Engineer: The target is a DUF6795 domain-containing protein from Shewanella: MFDFLKKYDVHLSPEVHGVITLNGLPVEGITVERNLNYDKVYIDKTATDKEGKFHFPEINIRSRRPGKMLDETRNRQAIFAYYNNADYLLWLTTTDSVKPIKKFSEILNNLVCELTSPEMSYYLTNDEHPDFPYPVKSICHFVNEQPI

The starting binder is a nanobody: EVQLVESGGGVVQPGGSLRLSCAASGFTFSFAVAYWYRQAAGIERELIASIFWFDLKEYVKSVKGRFTISRDNSENTMYLQMNSLRAEDTGLYYCAKYGDSSGVKPGELAYLEEYWGQGTLVTVSS

Backbone model:
């Protein structure tokens, strides 16, 4: 039974593992920021290590928002890298789900992001509902996915 | 002192249009992520539109195609153009800006400092 006072589990972001390269070489010390917007704006940051790798933990929250009568679920996930006074978009999507998406967990566990690559738009395949692909923008490479 | 002032609300018939403004002082919209929210009676505030510093714009499903977020950095003002208004769009509309993330340390999960206007009322009725 849904009611407006009940709290629900909301999955904001899976764990993220990625690597950042410039002309194929890993880049240490790049600040990476994750911006998660659902009922509030959540921010965390990390930095690339000597192998160009970065990591973010999974984020889940408790929220009353799913019980609201007029709730139009909007779960935005954005990841940016800052390098040499420029911003690089590693991941941007908005979903209408408060639950984990298996495709996102798989892709975000192995982001490969070359800073010279152009930002592209994707409709990532949705194996459970093929007619409803996941729109994503990114400079990163996604195995078995093609930009549009 | 950071201030956001919304204006442009009013009473309009279904199918009508309104343009909301959010004038900012004490900061600039340059390099800001800024938002429009709305709140119907008895409901928690709902994010409806956002604009990033690189002009990426996002909308909730119920307003996509009808509402357009924009900004004019020379006037330090953000706008929401609302077309094809419906009764369900009735509510108090707020602009919001979040502070920058410069103080957030690696490994910390933080909420950004929120700056809100007072709201401007939009009523869609016959």
């Amino acid at each position: 039974m849904f009611d407006f006072l009940k709290k629900y589990d909301v999955h904001l972001s899976p764990e993220v593992h990625g690597v950042i390269t410039l002309n194929g070489l890993p880049v240490e010390g790049i600040t990476v920021e994750r911006n998660l917007n659902y009922d509030k704006v959540y921010i965390d940051k990390t930095a690339t290590d000597k192998e160009g790798k970065f990591h973010f933990p999974e984020i889940n929250i408790r929220s009353r928002r799913p019980g609201k009568m007029l709730d139009e679920t909007r779960n935005r996930q954005a990841i940016f890298a800052y390098y040499n006074n420029a911003d690089y978009l590693l991941w941007l999507t908005t979903t209408d789900s408060v639950k984990p998406i298996k495709k996102f967990s798989e892709i975000l566990n192995n982001l490969v992001c070359e800073l010279t690559s152009p930002e592209m738009s994707y409709y990532l395949t949705n194996d459970e509902h093929p007619d409803f692909p996941y729109p994503v923008k990114s400079i990163c490479h996604f195995v078995n996915e093609q930009p549009i | 002192e950071v201030q956001l002032v919304e204006s442009g609300g009013g009473v309009v018939q279904p199918g009508g249009s309104l343009r909301l403004s959010c004038a900012a002082s004490g900061f600039t919209f340059s390099f800001a992520v800024a938002y429009w929210y709305r709140q119907a009676a008895g409901i928690e505030r709902e994010l409806i539109a956002s604009i990033f510093w690189f002009d990426l714009k996002e909308y909730v499903k119920s307003v996509k195609g009808r509402f357009t977020i924009s900004r004019d950095n020379s006037e330090n003002t953000m706008y929401l153009q609302m077309n094809s208004l419906r009764a369900e769009d009735t509510g108090l509309y707020y602009c919001a800006k979040y502070g920058d993330s410069s103080g957030v340390k690696p490994g910390e999960l933080a909420y950004l400092e929120e700056y809100w206007g007072q709201g401007t009322l939009v009523t869609v009725s016959s």

Where does it sit?

Analyst: Mostly on the target's strands. CDR3 runs along target residues Val41 to Lys45, making backbone hydrogen bonds, while CDR2 covers the target's Arg76, Phe80 and Leu92. Numbering is sequential along each chain, with no antibody scheme applied. All structures and binding effects here are computed, and none is tested experimentally.

Engineer: What about proline in place of the binder's Trp53, with glycine in place of Ala110?

Analyst: Trp53 rests on target Phe80, and Ala110 pairs backbones with target Ile43. The variant ranks higher and becomes the parent, the design that further mutations build on. Both contacts persist, and binder Phe31 now meets target Asp87. Less bulk may let the loops settle, but neither mutation can be credited alone.

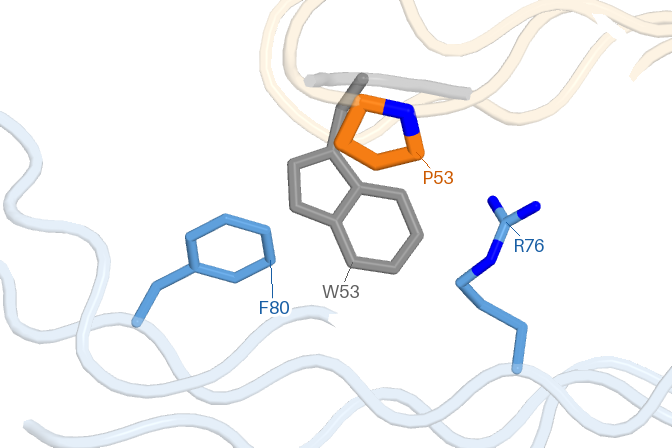
Proline in place of Trp53, with the old side chain gray, the new one orange, and target Arg76 and Phe80 blue. Dashes in these pictures mark polar contacts in a single prediction; the text counts only contacts that most of the models share.

Engineer: And leucine in place of Phe52, with aspartate in place of Gly110?

Analyst: Phe52 lies against target Arg76, and Gly110 bonds to target Ile43. Predicted binding is reduced, with no reliable placement of the binder. A charge beside the paired backbones may be costly.

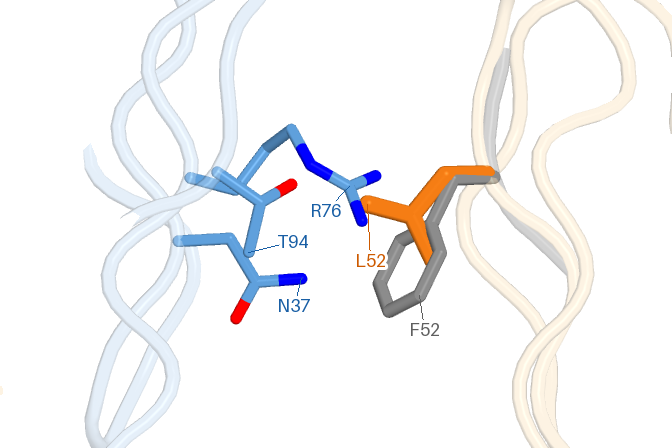
Leucine in place of Phe52, near target Asn37, Arg76 and Thr94.

Engineer: Leucine in place of Phe54, plus isoleucine in place of Leu112?

Analyst: Phe54 touches target Phe80 and Leu89. Leu112 nestles against target Val41 and Ile43 and bonds to the Val41 backbone. This variant ranks lower, and its pose is uncertain. Both replacements are hydrophobic, so shape probably matters at one position or both.

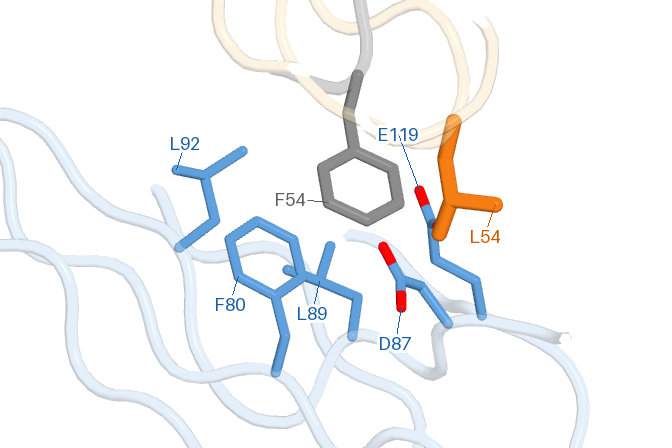
Leucine in place of Phe54, near target Phe80, Asp87 and Leu89.

Engineer: What does tyrosine in place of Ser101 do?

Analyst: Ser101 hydrogen-bonds to target Glu33 and has a backbone hydrogen bond with target Lys45. The predicted loss is large. No dependable pose emerges, but the ring likely cannot fit where serine's small hydroxyl reaches the acid.

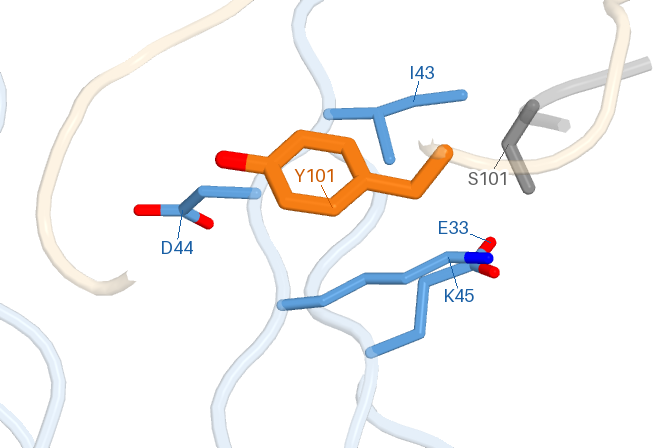
Tyrosine in place of Ser101, near target Glu33, Ile43 and Lys45.

Engineer: And glycine in place of Leu112?

Analyst: That removes the side chain covering target Val41 and Ile43, and is predicted to be very harmful. The complex is poorly defined. Glycine presumably leaves this hydrophobic patch bare and loosens the backbone pairing.

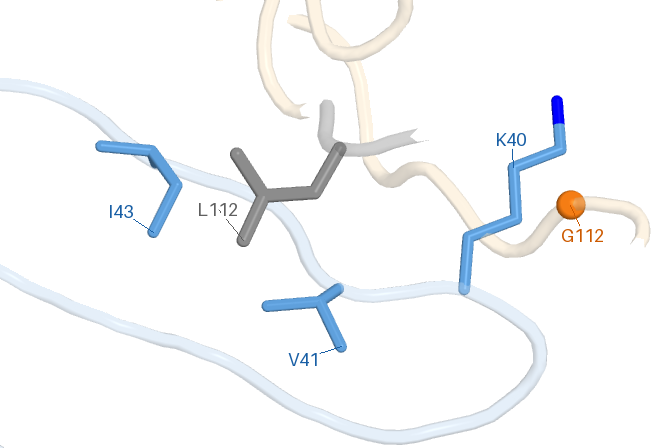
Glycine in place of Leu112, near target Lys40, Val41 and Ile43.

Engineer: How about arginine in place of Phe31?

Analyst: Phe31, in CDR1, leans on target Phe80 and Asp87. The predicted effect is positive, and Arg31 joins the parent. It forms a salt bridge with Asp87, whose negative charge probably suits arginine better than a nonpolar ring.

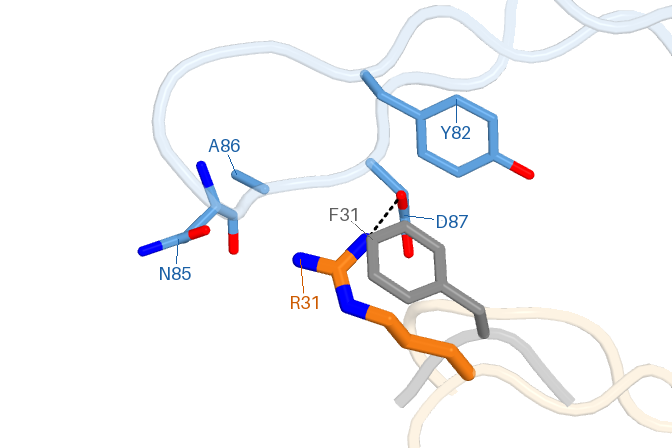
Arginine in place of Phe31, near target Tyr82 and Asp87.

Engineer: Glycine in place of Phe52?

Analyst: In this parent, the ring contacts target Arg76, Phe80 and Leu92. Removing it is predicted to be harmless, though without a gain the parent stays. Gly52 only grazes Arg76, and binder Glu58 loses its salt bridge there. New contacts may compensate: binder Leu56 gains packing and a backbone hydrogen bond with Arg76, and binder Pro53 reaches target Asn35.

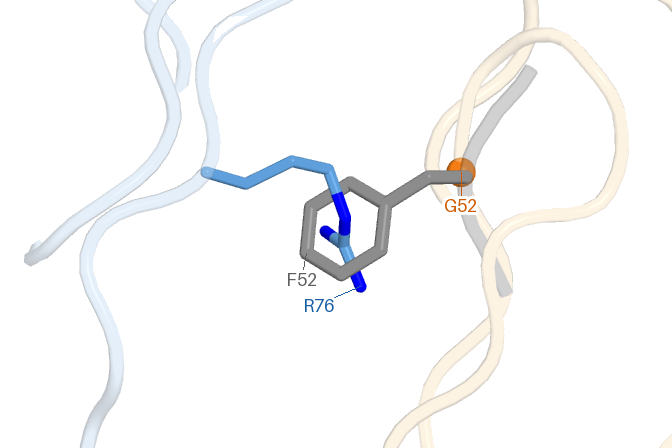
Glycine in place of Phe52, near target Arg76.

Engineer: What happens with phenylalanine in place of Pro53?

Analyst: Pro53 sits against target Phe80 and Asp87. Predicted binding is essentially unchanged, so proline stays. Phe53 touches target Asn35 and Phe80, and other binder residues pick up target Ala78, Thr94 and Glu72. Extra contacts evidently need not raise a variant's rank.

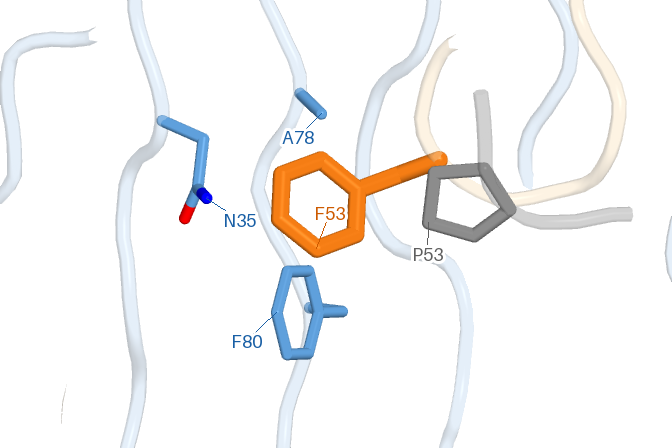
Phenylalanine in place of Pro53, near target Asn35, Ala78 and Phe80.

Engineer: Asparagine in place of Leu56, together with tryptophan in place of Leu112?

Analyst: Leu56 contacts target Leu89, while Leu112 holds target Val41 and Ile43. The pair gives a predicted loss. Asn56 lies on target Leu92, and Trp112 keeps Ile43 but loses both its packing and its backbone bond with Val41. Binder Tyr35 now touches Val41, and a hydrogen bond to target Lys45 is gained at binder Ser101 and lost at Val104. Tryptophan may be too bulky, though asparagine could contribute.

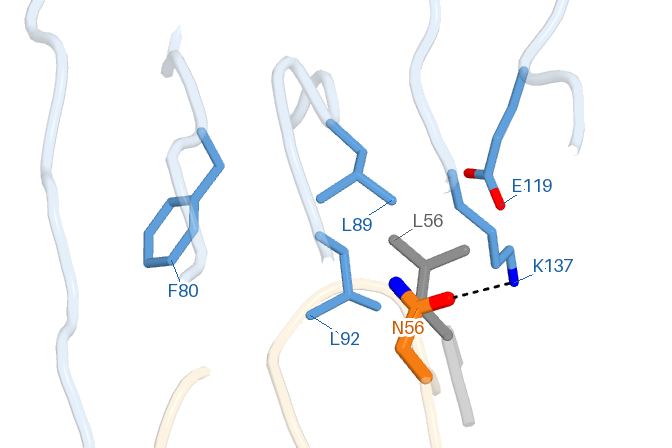
Asparagine in place of Leu56, near target Phe80, Leu89 and Leu92.

Engineer: Tyrosine in place of Phe52, with arginine in place of Gly107?

Analyst: Phe52 covers target Arg76, Phe80 and Leu92, and Gly107 pairs backbones with target Lys45. The variant ranks far lower and has no trustworthy pose. Arginine may crowd that pairing or repel the lysine, but its effect is not separated from tyrosine's.

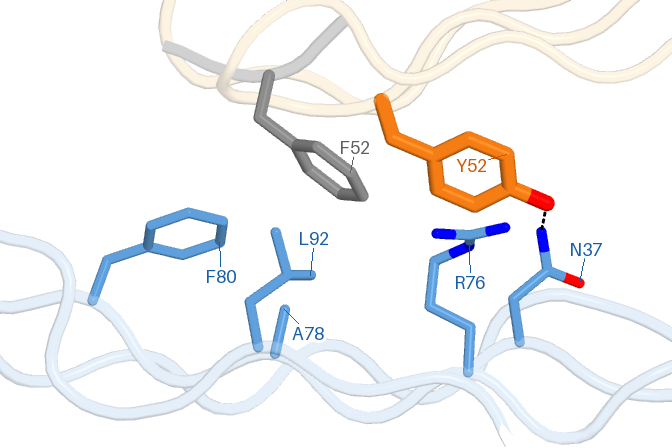
Tyrosine in place of Phe52, near target Arg76, Phe80 and Leu92.

Engineer: Suppose arginine in place of Gly107 comes with threonine in place of Ser101?

Analyst: Both original residues bond to target Lys45, and Ser101 also to target Glu33. The predicted effect is strongly negative, and the contacts are unresolved. Arg107 is the shared suspect, although threonine's extra methyl could also crowd the site.

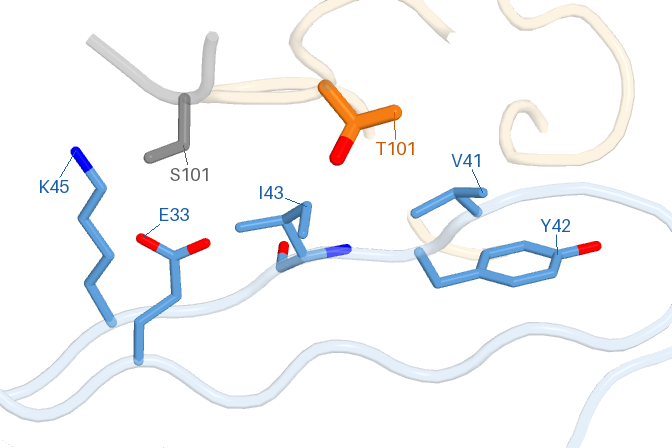
Threonine in place of Ser101, near target Glu33, Ile43 and Lys45.

Engineer: What about glycine in place of Val104 and valine in place of Gly110?

Analyst: Val104 touches target Ile43 and has a backbone bond with target Lys45, while Gly110 pairs with Ile43. The variant ranks about level, and the parent stays. Gly104 hardly reaches Lys45, but Val110 keeps the pairing, which apparently does not require glycine. Binder Phe52 gains contacts, while binder Glu58 loses its bonds to target Arg76 and Thr94.

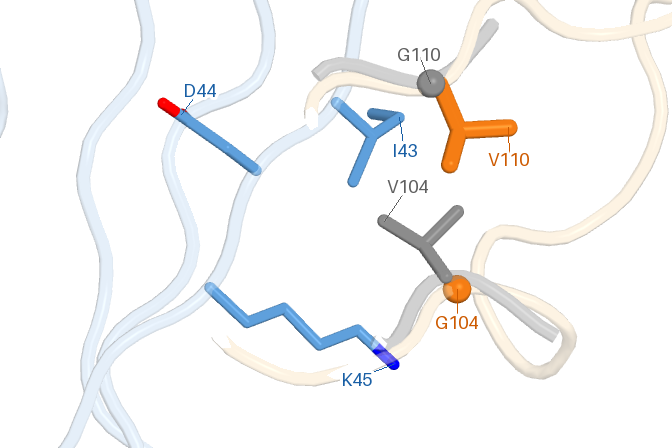
Valine in place of Gly110 and glycine in place of Val104, near target Ile43, Asp44 and Lys45.

Engineer: Aspartate in place of Phe52, and lysine in place of Phe54?

Analyst: Phe52 meets target Arg76, Phe80 and Leu92, and Phe54 here meets target Ala86 and Asp87. The combination is predicted to be harmful. Asp52 finds no stable partner, Lys54 just brushes target Glu119, and binder Glu58 loses the same two bonds. Charges seem poor substitutes for rings on this partly hydrophobic surface.

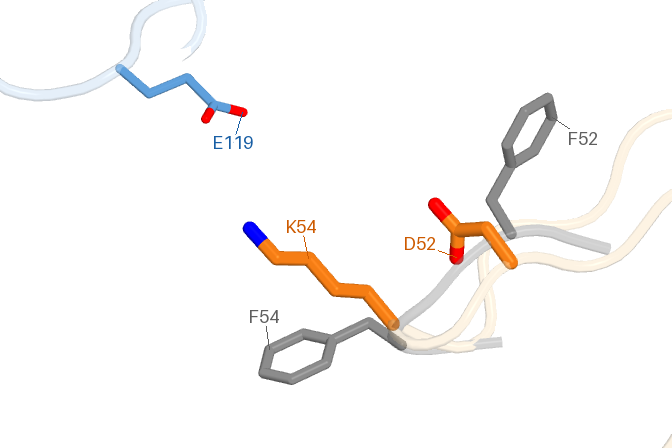
Lysine in place of Phe54 and aspartate in place of Phe52, with target Glu119.

Engineer: And tyrosine in place of both Glu58 and Ser101?

Analyst: Glu58 forms a salt bridge with target Arg76 and a hydrogen bond with target Thr94, and Ser101 bonds to target Glu33 and Lys45. Predicted binding is sharply reduced, leaving no credible pose. Tyr101 alone gives a large loss, so this says little about Tyr58.

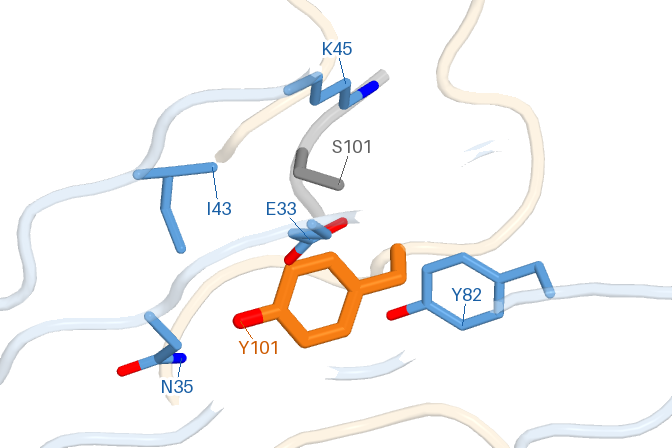
Tyrosine in place of Ser101, near target Glu33, Asn35 and Lys45.

Engineer: Leucine in place of Pro106, with valine in place of Tyr111?

Analyst: Pro106 scarcely contacts target Lys45, and Tyr111 lies on target Lys40 and Tyr42. The predicted gain is large, and both mutations are kept. Leu106 packs against target Lys45 and Thr46, while Val111 retains tyrosine's partners. Binder Phe52 adds target Asn35, Gln77 and Ala78, though binder Glu58 loses its salt bridge. Leucine's reach and valine's preference for strands may both help, but their shares are unknown.

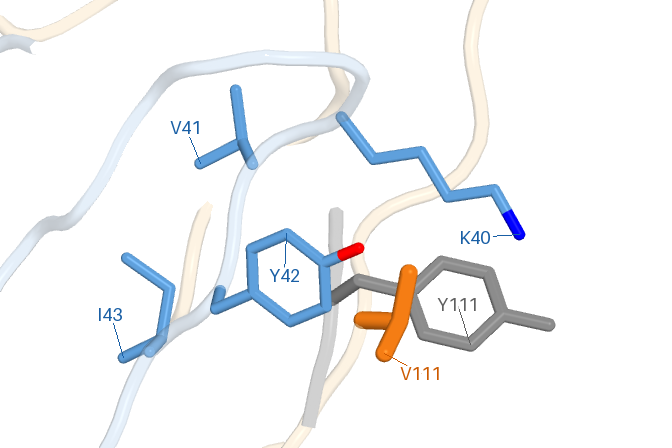
Valine in place of Tyr111, near target Lys40 and Tyr42.

Engineer: Which design ranks highest overall?

Analyst: That one, far above the start, carrying Arg31, Pro53, Leu106, Gly110 and Val111: EVQLVESGGGVVQPGGSLRLSCAASGFTFSRAVAYWYRQAAGIERELIASIFPFDLKEYVKSVKGRFTISRDNSENTMYLQMNSLRAEDTGLYYCAKYGDSSGVKLGELGVLEEYWGQGTLVTVSS

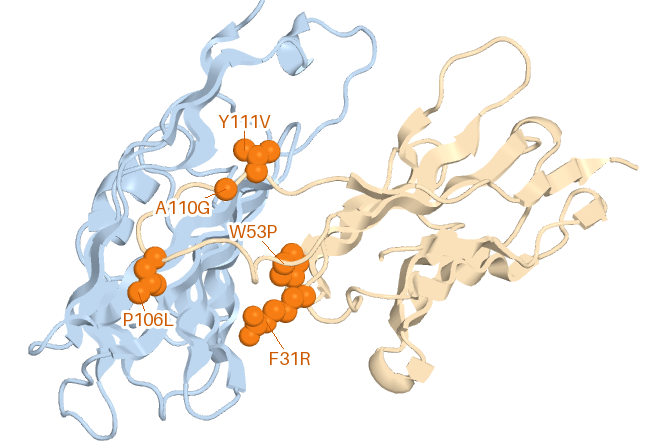
The final complex, with the target pale blue, the binder pale orange, and side chains that differ from the start as orange spheres.

Engineer: So what does this target want from a binder?

Analyst: The predictions favor a CDR3 whose backbone at 107, 110 and 112 pairs with target Lys45, Ile43 and Val41. The clearest side-chain preferences are a small hydrogen-bonding serine at 101 facing target Glu33, leucine at 112 over target Val41 and Ile43, and arginine at 31 beside target Asp87. Aliphatic Leu106 and Val111 are favored as a pair, as are compact Pro53 and Gly110. CDR2 supplies hydrophobic cover around target Phe80 and Leu92, with some latitude at binder positions 52 and 53.

They argue against a bulky ring at 101 or stripping the side chain from 112. On evidence from paired mutations only, they also disfavor arginine at 107, aspartate at 110, isoleucine or tryptophan at 112, and charges at 52 and 54.